The target is a nuclear transport factor 2 family protein from Alphaproteobacteria, or possibly one domain of it. The site lay where strands, loops and helices brought hydrophobic side chains together with polar and acidic ones. The binder was a nanobody of 119 residues.

Target sequence: MRAEEYEARLRDAMLRGAVTELDELLSDDLIFTNQDGMRLSKSDDLAAHASGMLKIHTLDNCGAPEFRHLADATVVRIETEVTGSFDGQPFSGFFAYTRIWHREDERWKIIAGHCSPVTSGR

Starting nanobody: QVQLVESGGGLVQPGGSLRLSCAASGSNFDFNGMGWYRQAPGEQRESVASMHRNGFQFYADSVKGRFTISRDNAKNTVALQMNSLKPEDTAVYYCHAIVATRFKTLSYWGQGTQVTVSS

This is the structural model for those sequences.
Amino acid sequence: MRAEEYEARLRDAMLRGAVTELDELLSDDLIFTNQDGMRLSKSDDLAAHASGMLKIHTLDNCGAPEFRHLADATVVRIETEVTGSFDGQPFSGFFAYTRIWHREDERWKIIAGHCSPVTSGR
Amino acid sequence: QVQLVESGGGLVQPGGSLRLSCAASGSNFDFNGMGWYRQAPGEQRESVASMHRNGFQFYADSVKGRFTISRDNAKNTVALQMNSLKPEDTAVYYCHAIVATRFKTLSYWGQGTQVTVSS
């Protein structure tokens, strides 16, 4: 699996709010936990983008991503700075993501993800 | 723009009942959670009852057995049936809703509705 290419597609789709591309990259069985411990499904994520209420302005990867390749899965850990708005309310944050890409036939889809806030510290 | 509008507040005698209702507008999605907070004069806002869209319910100890939360996910509405009301239930009651995204959890608040329990 070419994890950097799939991660780049994901990033581009989120920046563009590209619901059709996100639909291809997300498993129907997606389990995502956000930085506040809230569970999201694929439909939750797609609805946020499709509503036009979620706007991602910047989404910048920080440092080198980490990959662990398994038989039918690739685990990705990445740190990302994000700015955007939801319903006109701006937000920004620095987050660590763990994502699991799972092979579904000839395609790779995100089946799980977890987000934690990262304190800039210094 | 998401807006929460409460209704059903008012004045009631001790032992009486009220039903609060909250309708959400301006959203194409289900909220992850909806519920009620209250604030009496000079006190901090406190959680009264909430319901996650998976059906999990929370009640403050002071209202258990007297208050019942219900939710209609299809209409994005939440209601609070308040029975056996006491003077200490006097407060402004606020509707609260939560939207979770993979980047942030967002809160929405209503303007509040006054509940007064007095003889």
């Amino acid at each position: 699996m070419r994890a950097e290419e799939y991660e780049a597609r994901l990033r581009d789709a989120m920046l563009r709010g590209a619901v059709t591309e996100l639909d291809e990259l997300l498993s129907d069985d997606l389990i995502f936990t956000n930085q506040d411990g809230m569970r999201l499904s694929k439909s939750d994520d797609l609805a946020a983008h499709a509503s036009g209420m979620l706007k991602i302005h910047t989404l910048d990867n920080c440092g080198a991503p980490e990959f662990r390749h398994l038989a039918d899965a690739t685990v990705v850990r990445i740190e990302t700075e994000v700015t955007g708005s939801f319903d006109g309310q701006p937000f920004s944050g620095f987050f660590a993501y763990t994502r699991i890409w799972h092979r579904e036939d000839e395609r790779w889809k995100i089946i799980a993800g977890h987000c934690s806030p990262v304190t800039s510290g210094r | 723009q998401v807006q929460l509008v409460e209704s059903g507040g008012g004045l009631v005698q001790p032992g009486g009942s009220l039903r609060l209702s909250c309708a959400a507008s301006g959203s194409n999605f289900d909220f992850n959670g909806m519920g009620w907070y209250r604030q009496a004069p000079g006190e901090q806002r406190e959680s009264v009852a909430s319901m996650h869209r998976n059906g999990f319910q929370f009640y403050a100890d002071s209202v258990k057995g007297r208050f019942t939360i219900s939710r209609d996910n299809a209409k994005n509405t939440v209601a609070l049936q308040m029975n056996s009301l006491k003077p200490e239930d006097t407060a402004v009651y606020y509707c609260h809703a939560i939207v979770a995204t993979r980047f942030k959890t967002l809160s929405y608040w209503g303007q509040g509705t006054q509940v007064t329990v007095s003889s």

Every structure and every effect on binding came from computational prediction, and none was measured. Numbering runs sequentially along each chain, without an antibody scheme. Substituted residues are always the binder's, and their contact partners the target's.

At the start, the nanobody's CDR3 loop made most of the contacts, with CDR1 and CDR2 alongside. Each candidate was made from, and compared with, the best design so far, called the incumbent.

The first candidate combined Phe29 to Leu in CDR1 with Thr101 to Asp in CDR3 and was predicted to bind worse. Phe29 had rested on the target's Met53 and Phe86, while Thr101 had touched Phe86 and made a backbone hydrogen bond to Asn34. The candidate could not be placed reliably, so its contacts were unknown. Burying a charge beside Phe86 may have been costly.

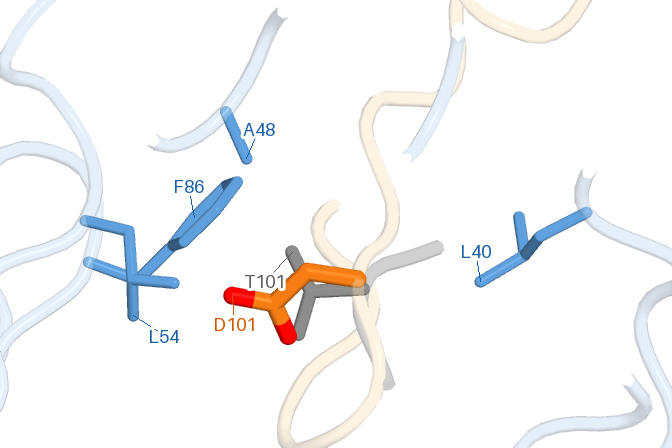
Thr101 to Asp near the target's Leu40, Ala48, Leu54 and Phe86, with the old side chain gray, the new one orange and target residues blue. Throughout, dashed lines are the polar contacts of just the one model drawn; the text follows the consensus of the predictions, so the two can differ.

Ala100 to Ser and Thr105 to His, both in CDR3, left predicted affinity about the same. Thr105 had hydrogen-bonded to the target's Asn34 and Asp36, whereas histidine only grazed Gln35 and Asp36. Ser100 lost alanine's contact with Leu40 but bonded to Asn34 and Asp36, so its hydroxyl may have stood in for the threonine's. The starting design remained the incumbent.

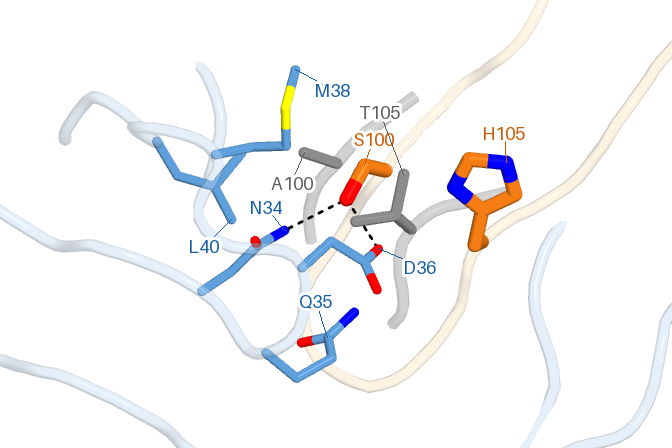
Ala100 to Ser and Thr105 to His beside the target's Asn34, Asp36, Met38 and Leu40.

Asn32 to His in CDR1, with Arg102 to Gln in CDR3, was predicted to strengthen binding. His32 kept asparagine's packing on the target's Met38 and added a hydrogen bond to the backbone of Arg39, as did the binder's Arg53. Gln102 stayed against the target's Phe32, lost Met14, and exchanged a salt bridge to Asp45 for a hydrogen bond. A neutral amide may be easier to bury there, though neither substitution was tested alone. Both entered the incumbent.

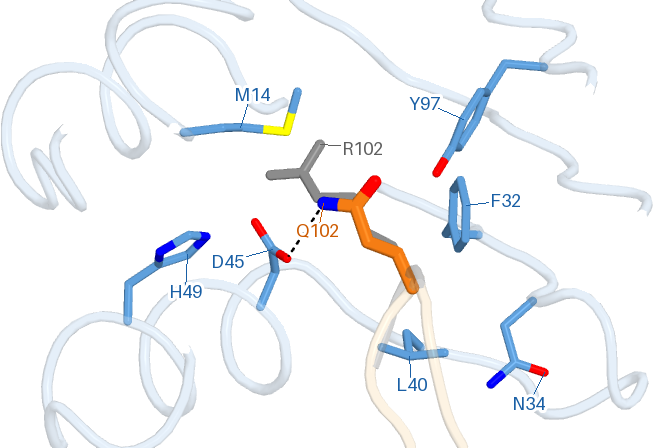
Arg102 to Gln among the target's Met14, Phe32, Asp45 and Tyr97.

With His32 to Tyr and Thr105 to Ser, predicted affinity was essentially unchanged, and the incumbent stayed. Tyr32 left the target's Met38 and Arg39 to hydrogen-bond with Asp87, and the binder's Phe29 came off Met53 and Phe86. Ser105 preserved the bonds to Asn34 and Asp36, suggesting that threonine's methyl group was dispensable.

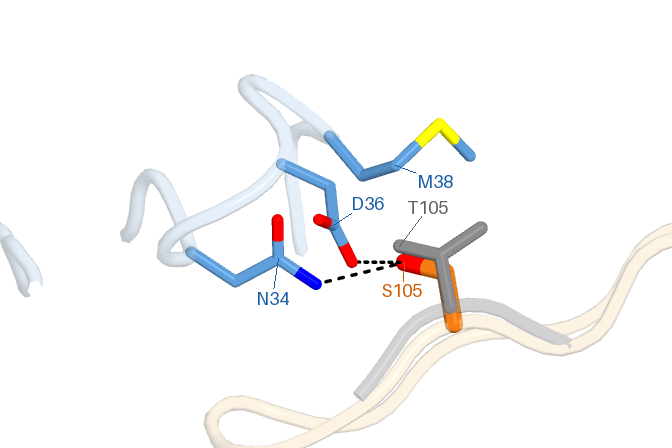
Thr105 to Ser next to the target's Asn34, Asp36 and Met38.

A candidate carrying Arg53 to His in CDR2 and Phe103 to Tyr in CDR3 was predicted to bind worse. The shorter, mostly neutral histidine lost the salt bridge to the target's Asp44 and the bond to Arg39, and the binder's His32 also disengaged. Tyr103 remained in the hydrophobic pocket of Ile56, Val82 and Phe91 but lost Leu59. Either the missing charge or a buried hydroxyl could have been responsible.

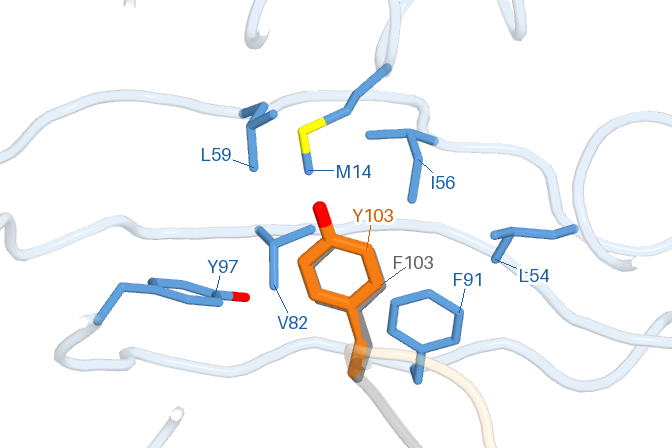
Phe103 to Tyr among the target's Ile56, Leu59, Val82 and Phe91.

Predicted affinity decreased with Val99 to Ala and Lys104 to Trp in CDR3. Position 99 still touched the target's Phe86, and position 104 still touched Phe91, so tryptophan's bulk found no new partner. CDR1 shifted, with Phe29 leaving Met53 and Phe86 and His32 leaving Met38. The smaller alanine may have supported that loop less well.

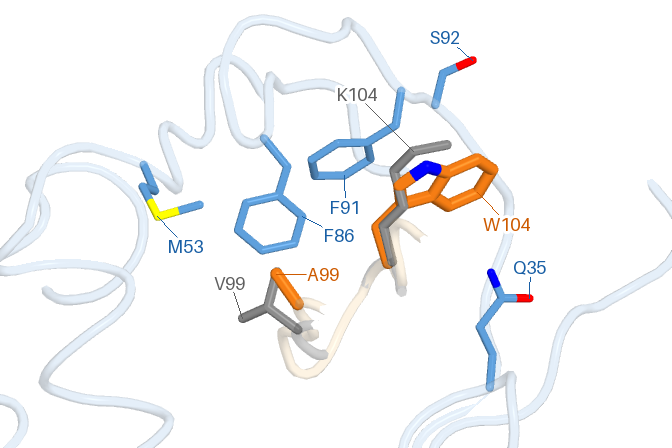
Val99 to Ala and Lys104 to Trp near the target's Met53, Phe86 and Phe91.

Ala100 to Leu together with Gln102 to Asn, in CDR3, was predicted to weaken binding greatly. No dependable binding arrangement emerged, leaving the cause uncertain. Alanine had fitted against the target's Met38, where leucine may have been too large. Asparagine, a carbon shorter than glutamine, may have struggled to reach Asp45.

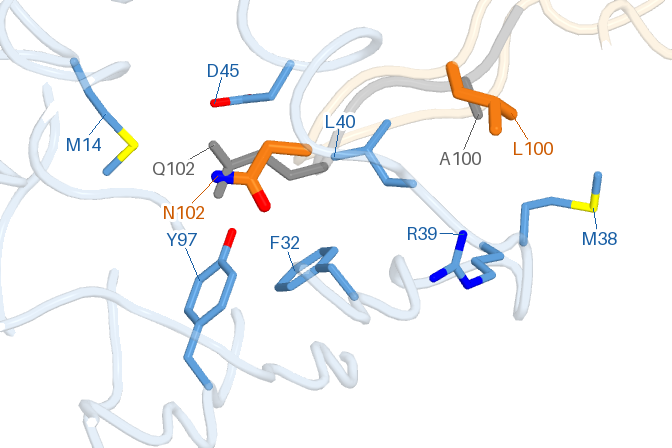
Ala100 to Leu and Gln102 to Asn with the target's Phe32, Met38, Leu40 and Asp45.

The CDR2 pair His52 to Thr and Arg53 to Lys was predicted to bind worse. Neither residue at position 52 had a lasting contact with the target. Lys53 kept the salt bridge to Asp44, but both it and the binder's His32 lacked the earlier bonds to the backbone of Arg39. An indirect effect of position 52 on loop shape was also possible.

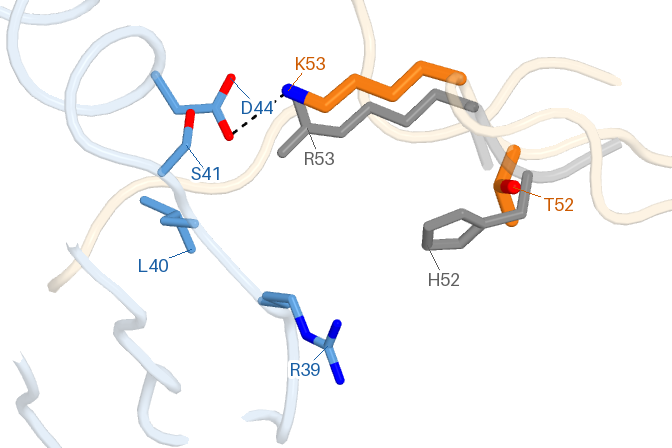
His52 to Thr and Arg53 to Lys near the target's Arg39 and Asp44.

Arg53 to Lys, this time with Leu106 to Lys in CDR3, increased predicted affinity. Lys53 again held the target's Asp44, and the Arg39 bonds again disappeared, so their loss alone was unlikely to explain the previous result. Lys106 gave up Gln89 but still lay on Phe86, as lysine's hydrocarbon stem allows. Nearby, the binder's Thr101 gained Ala48, Phe103 gained Met14 and Lys104 gained Phe86, suggesting a better-seated CDR3. Both substitutions were carried forward.

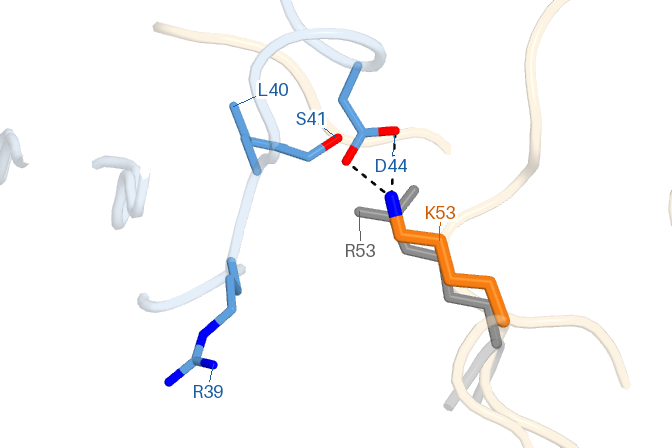
Arg53 to Lys beside the target's Arg39, Ser41 and Asp44.

Thr101 to Ser and Thr105 to Val, in CDR3, were together predicted to bind much worse. Lacking the methyl group, Ser101 lost the target's Ala48 and Leu54. Val105, similar to threonine in shape but without a hydroxyl, still lay against Asp36 and Met38 but lost the hydrogen bonds to Asn34 and Asp36. Unlike in the His105 candidate, no Ser100 was present to supply them.

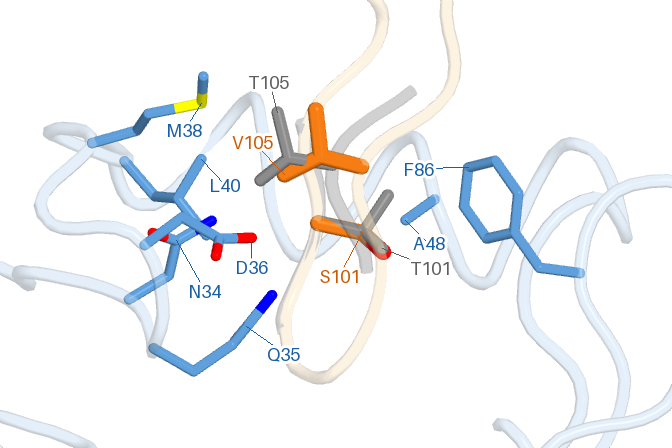
Thr101 to Ser and Thr105 to Val with the target's Asn34, Asp36, Ala48 and Phe86.

Asn28 to Ile in CDR1 and Phe103 to Leu in CDR3 made little difference to predicted affinity and were not kept. Position 28 had no regular partner before or after. Leu103 lost the target's Met14 and Cys115 but retained Ile56, Val82, Phe91, Phe95 and Tyr97. The pocket apparently accepted a nonpolar side chain without a ring.

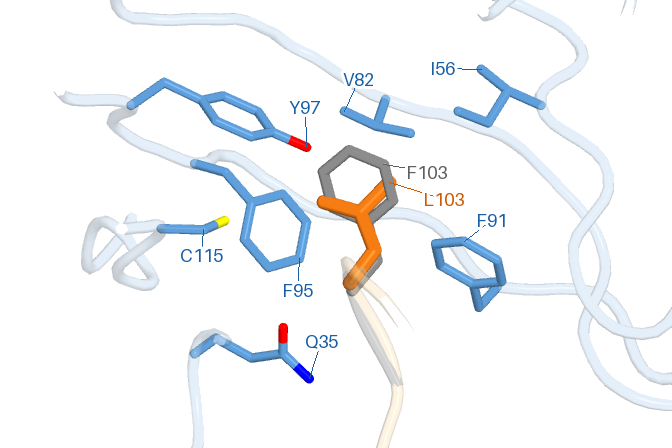
Phe103 to Leu among the target's Ile56, Val82, Phe91, Phe95 and Tyr97.

The CDR1 candidate with Ser27 to Pro and Asp30 to Ile was predicted to bind better. Neither original residue had consistently touched the target, nor did Ile30. Pro27 settled against Met53, and the binder's framework residue Val2 regained a backbone hydrogen bond to Asp87. Proline may have stiffened the loop, and removing aspartate may have eased repulsion from an acidic site. This candidate became the incumbent.

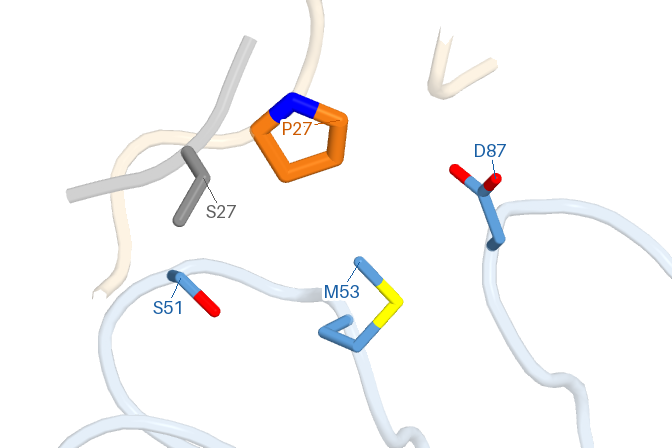
Ser27 to Pro near the target's Ser51, Met53 and Asp87.

Val99 to Thr and Tyr108 to Ile, in CDR3, were predicted to weaken binding. The more polar Thr99 kept the target's Phe86 but lost Met53. Ile108 could not replace tyrosine's hydrogen bond to Asp87 and made no lasting contact. Either loss could have contributed.

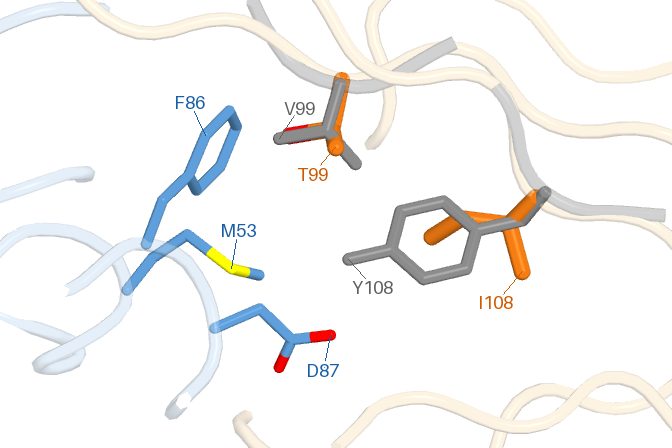
Val99 to Thr and Tyr108 to Ile with the target's Met53, Phe86 and Asp87.

Predicted affinity decreased sharply with His32 to Phe in CDR1 and Ile98 to His in CDR3. The new phenylalanine moved from the target's Met38 to Met53, which lost its contacts with the binder's Pro27 and Val99. His98 pressed on Met38, which isoleucine had only brushed. The two rings may have forced a less favorable fit.

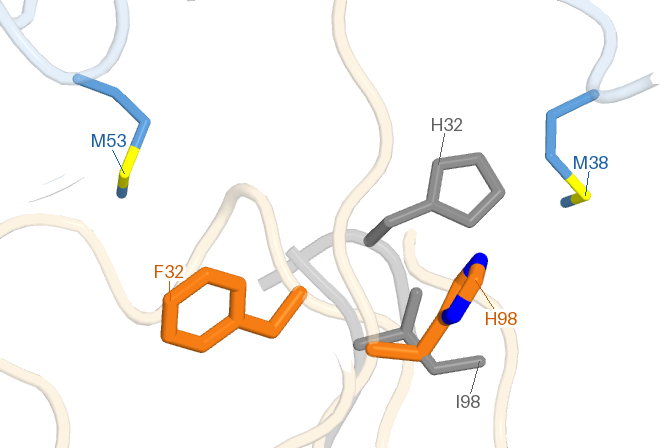
His32 to Phe and Ile98 to His near the target's Met38 and Met53, with the old binder laid onto the new pose.

Phe103 to Tyr, now with Lys106 to Ser in CDR3, was predicted to bind worse. Tyr103 exchanged the target's Phe95 for Leu59, Ser106 still touched Phe86, and the binder's Gln102 lost a hydrogen bond to Tyr97. Both Tyr103 candidates thus had lower predicted affinity, consistent with a pocket ill suited to a hydroxyl, although each carried another substitution.

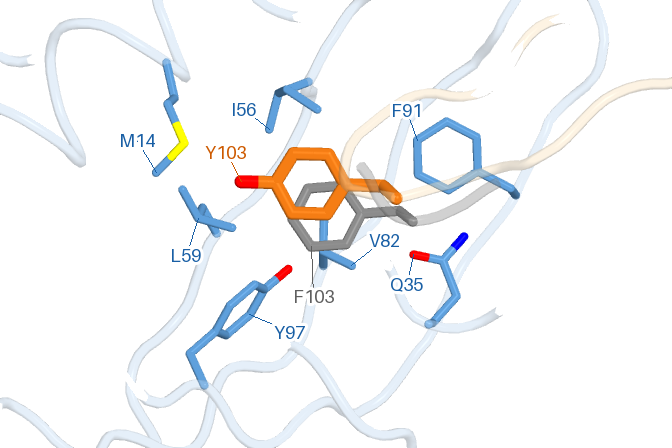
Phe103 to Tyr surrounded by the target's Met14, Ile56, Leu59, Val82, Phe91 and Tyr97.

His32 to Tyr with Lys104 to Arg lowered predicted affinity. In CDR3, arginine lay on the target's Phe86 and Phe91 just as lysine had. Tyr32 left Met38 and scarcely reached Met53, from which the binder's Pro27 and Val99 withdrew. Tyr32 had appeared earlier without a net penalty, so any cost probably depended on its neighbors, perhaps Pro27.

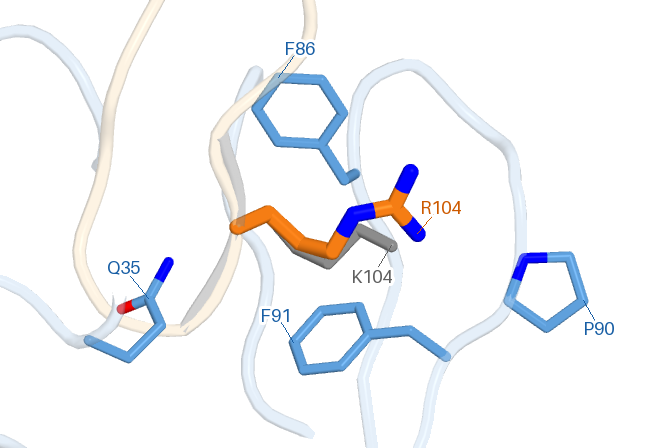
Lys104 to Arg beside the target's Gln35, Phe86, Pro90 and Phe91.

The best design overall carried Ser27 to Pro, Asp30 to Ile, Asn32 to His, Arg53 to Lys, Arg102 to Gln and Leu106 to Lys. It was predicted to bind far better than the starting nanobody, with moderate confidence in the modelled interface.

Final sequence: QVQLVESGGGLVQPGGSLRLSCAASGPNFIFHGMGWYRQAPGEQRESVASMHKNGFQFYADSVKGRFTISRDNAKNTVALQMNSLKPEDTAVYYCHAIVATQFKTKSYWGQGTQVTVSS

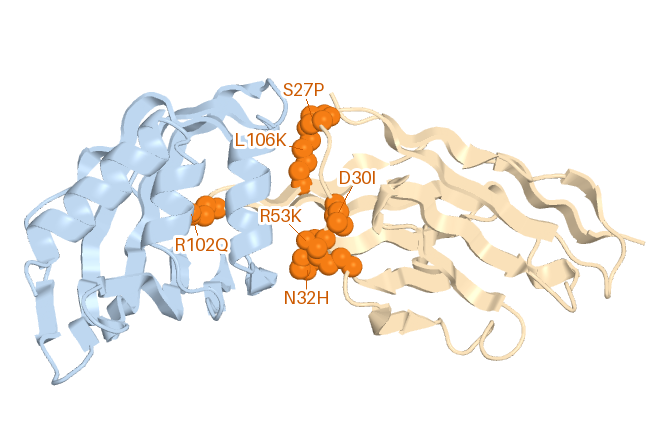
The final complex, with the target pale blue, the binder pale orange and side chains that differ from the start as orange spheres.

Since substitutions came in pairs, preferences at single positions remained inferences. The predictions favored an interface carried by CDR3, with phenylalanine or leucine at binder position 103 in the target's hydrophobic pocket. Around it, they favored a small residue at 100, threonine at 101, glutamine at 102 reaching the target's Asp45, and a hydroxyl at 105, or possibly 100, for Asn34 and Asp36. The target's Met53, Phe86 and Phe91 were best covered by the binder's Pro27, Phe29, Val99 and the stems of Lys104 and Lys106. At the edges, the favored binder residues were His32 against Met38, a positive charge at 53 for Asp44, and Tyr108 for Asp87.

The predictions argued against tyrosine at binder position 103, aspartate or serine at 101, leucine at 100 paired with a shorter amide at 102, larger rings at 32 once Pro27 was present, and leaving the target's Asn34 and Asp36 without a hydroxyl partner.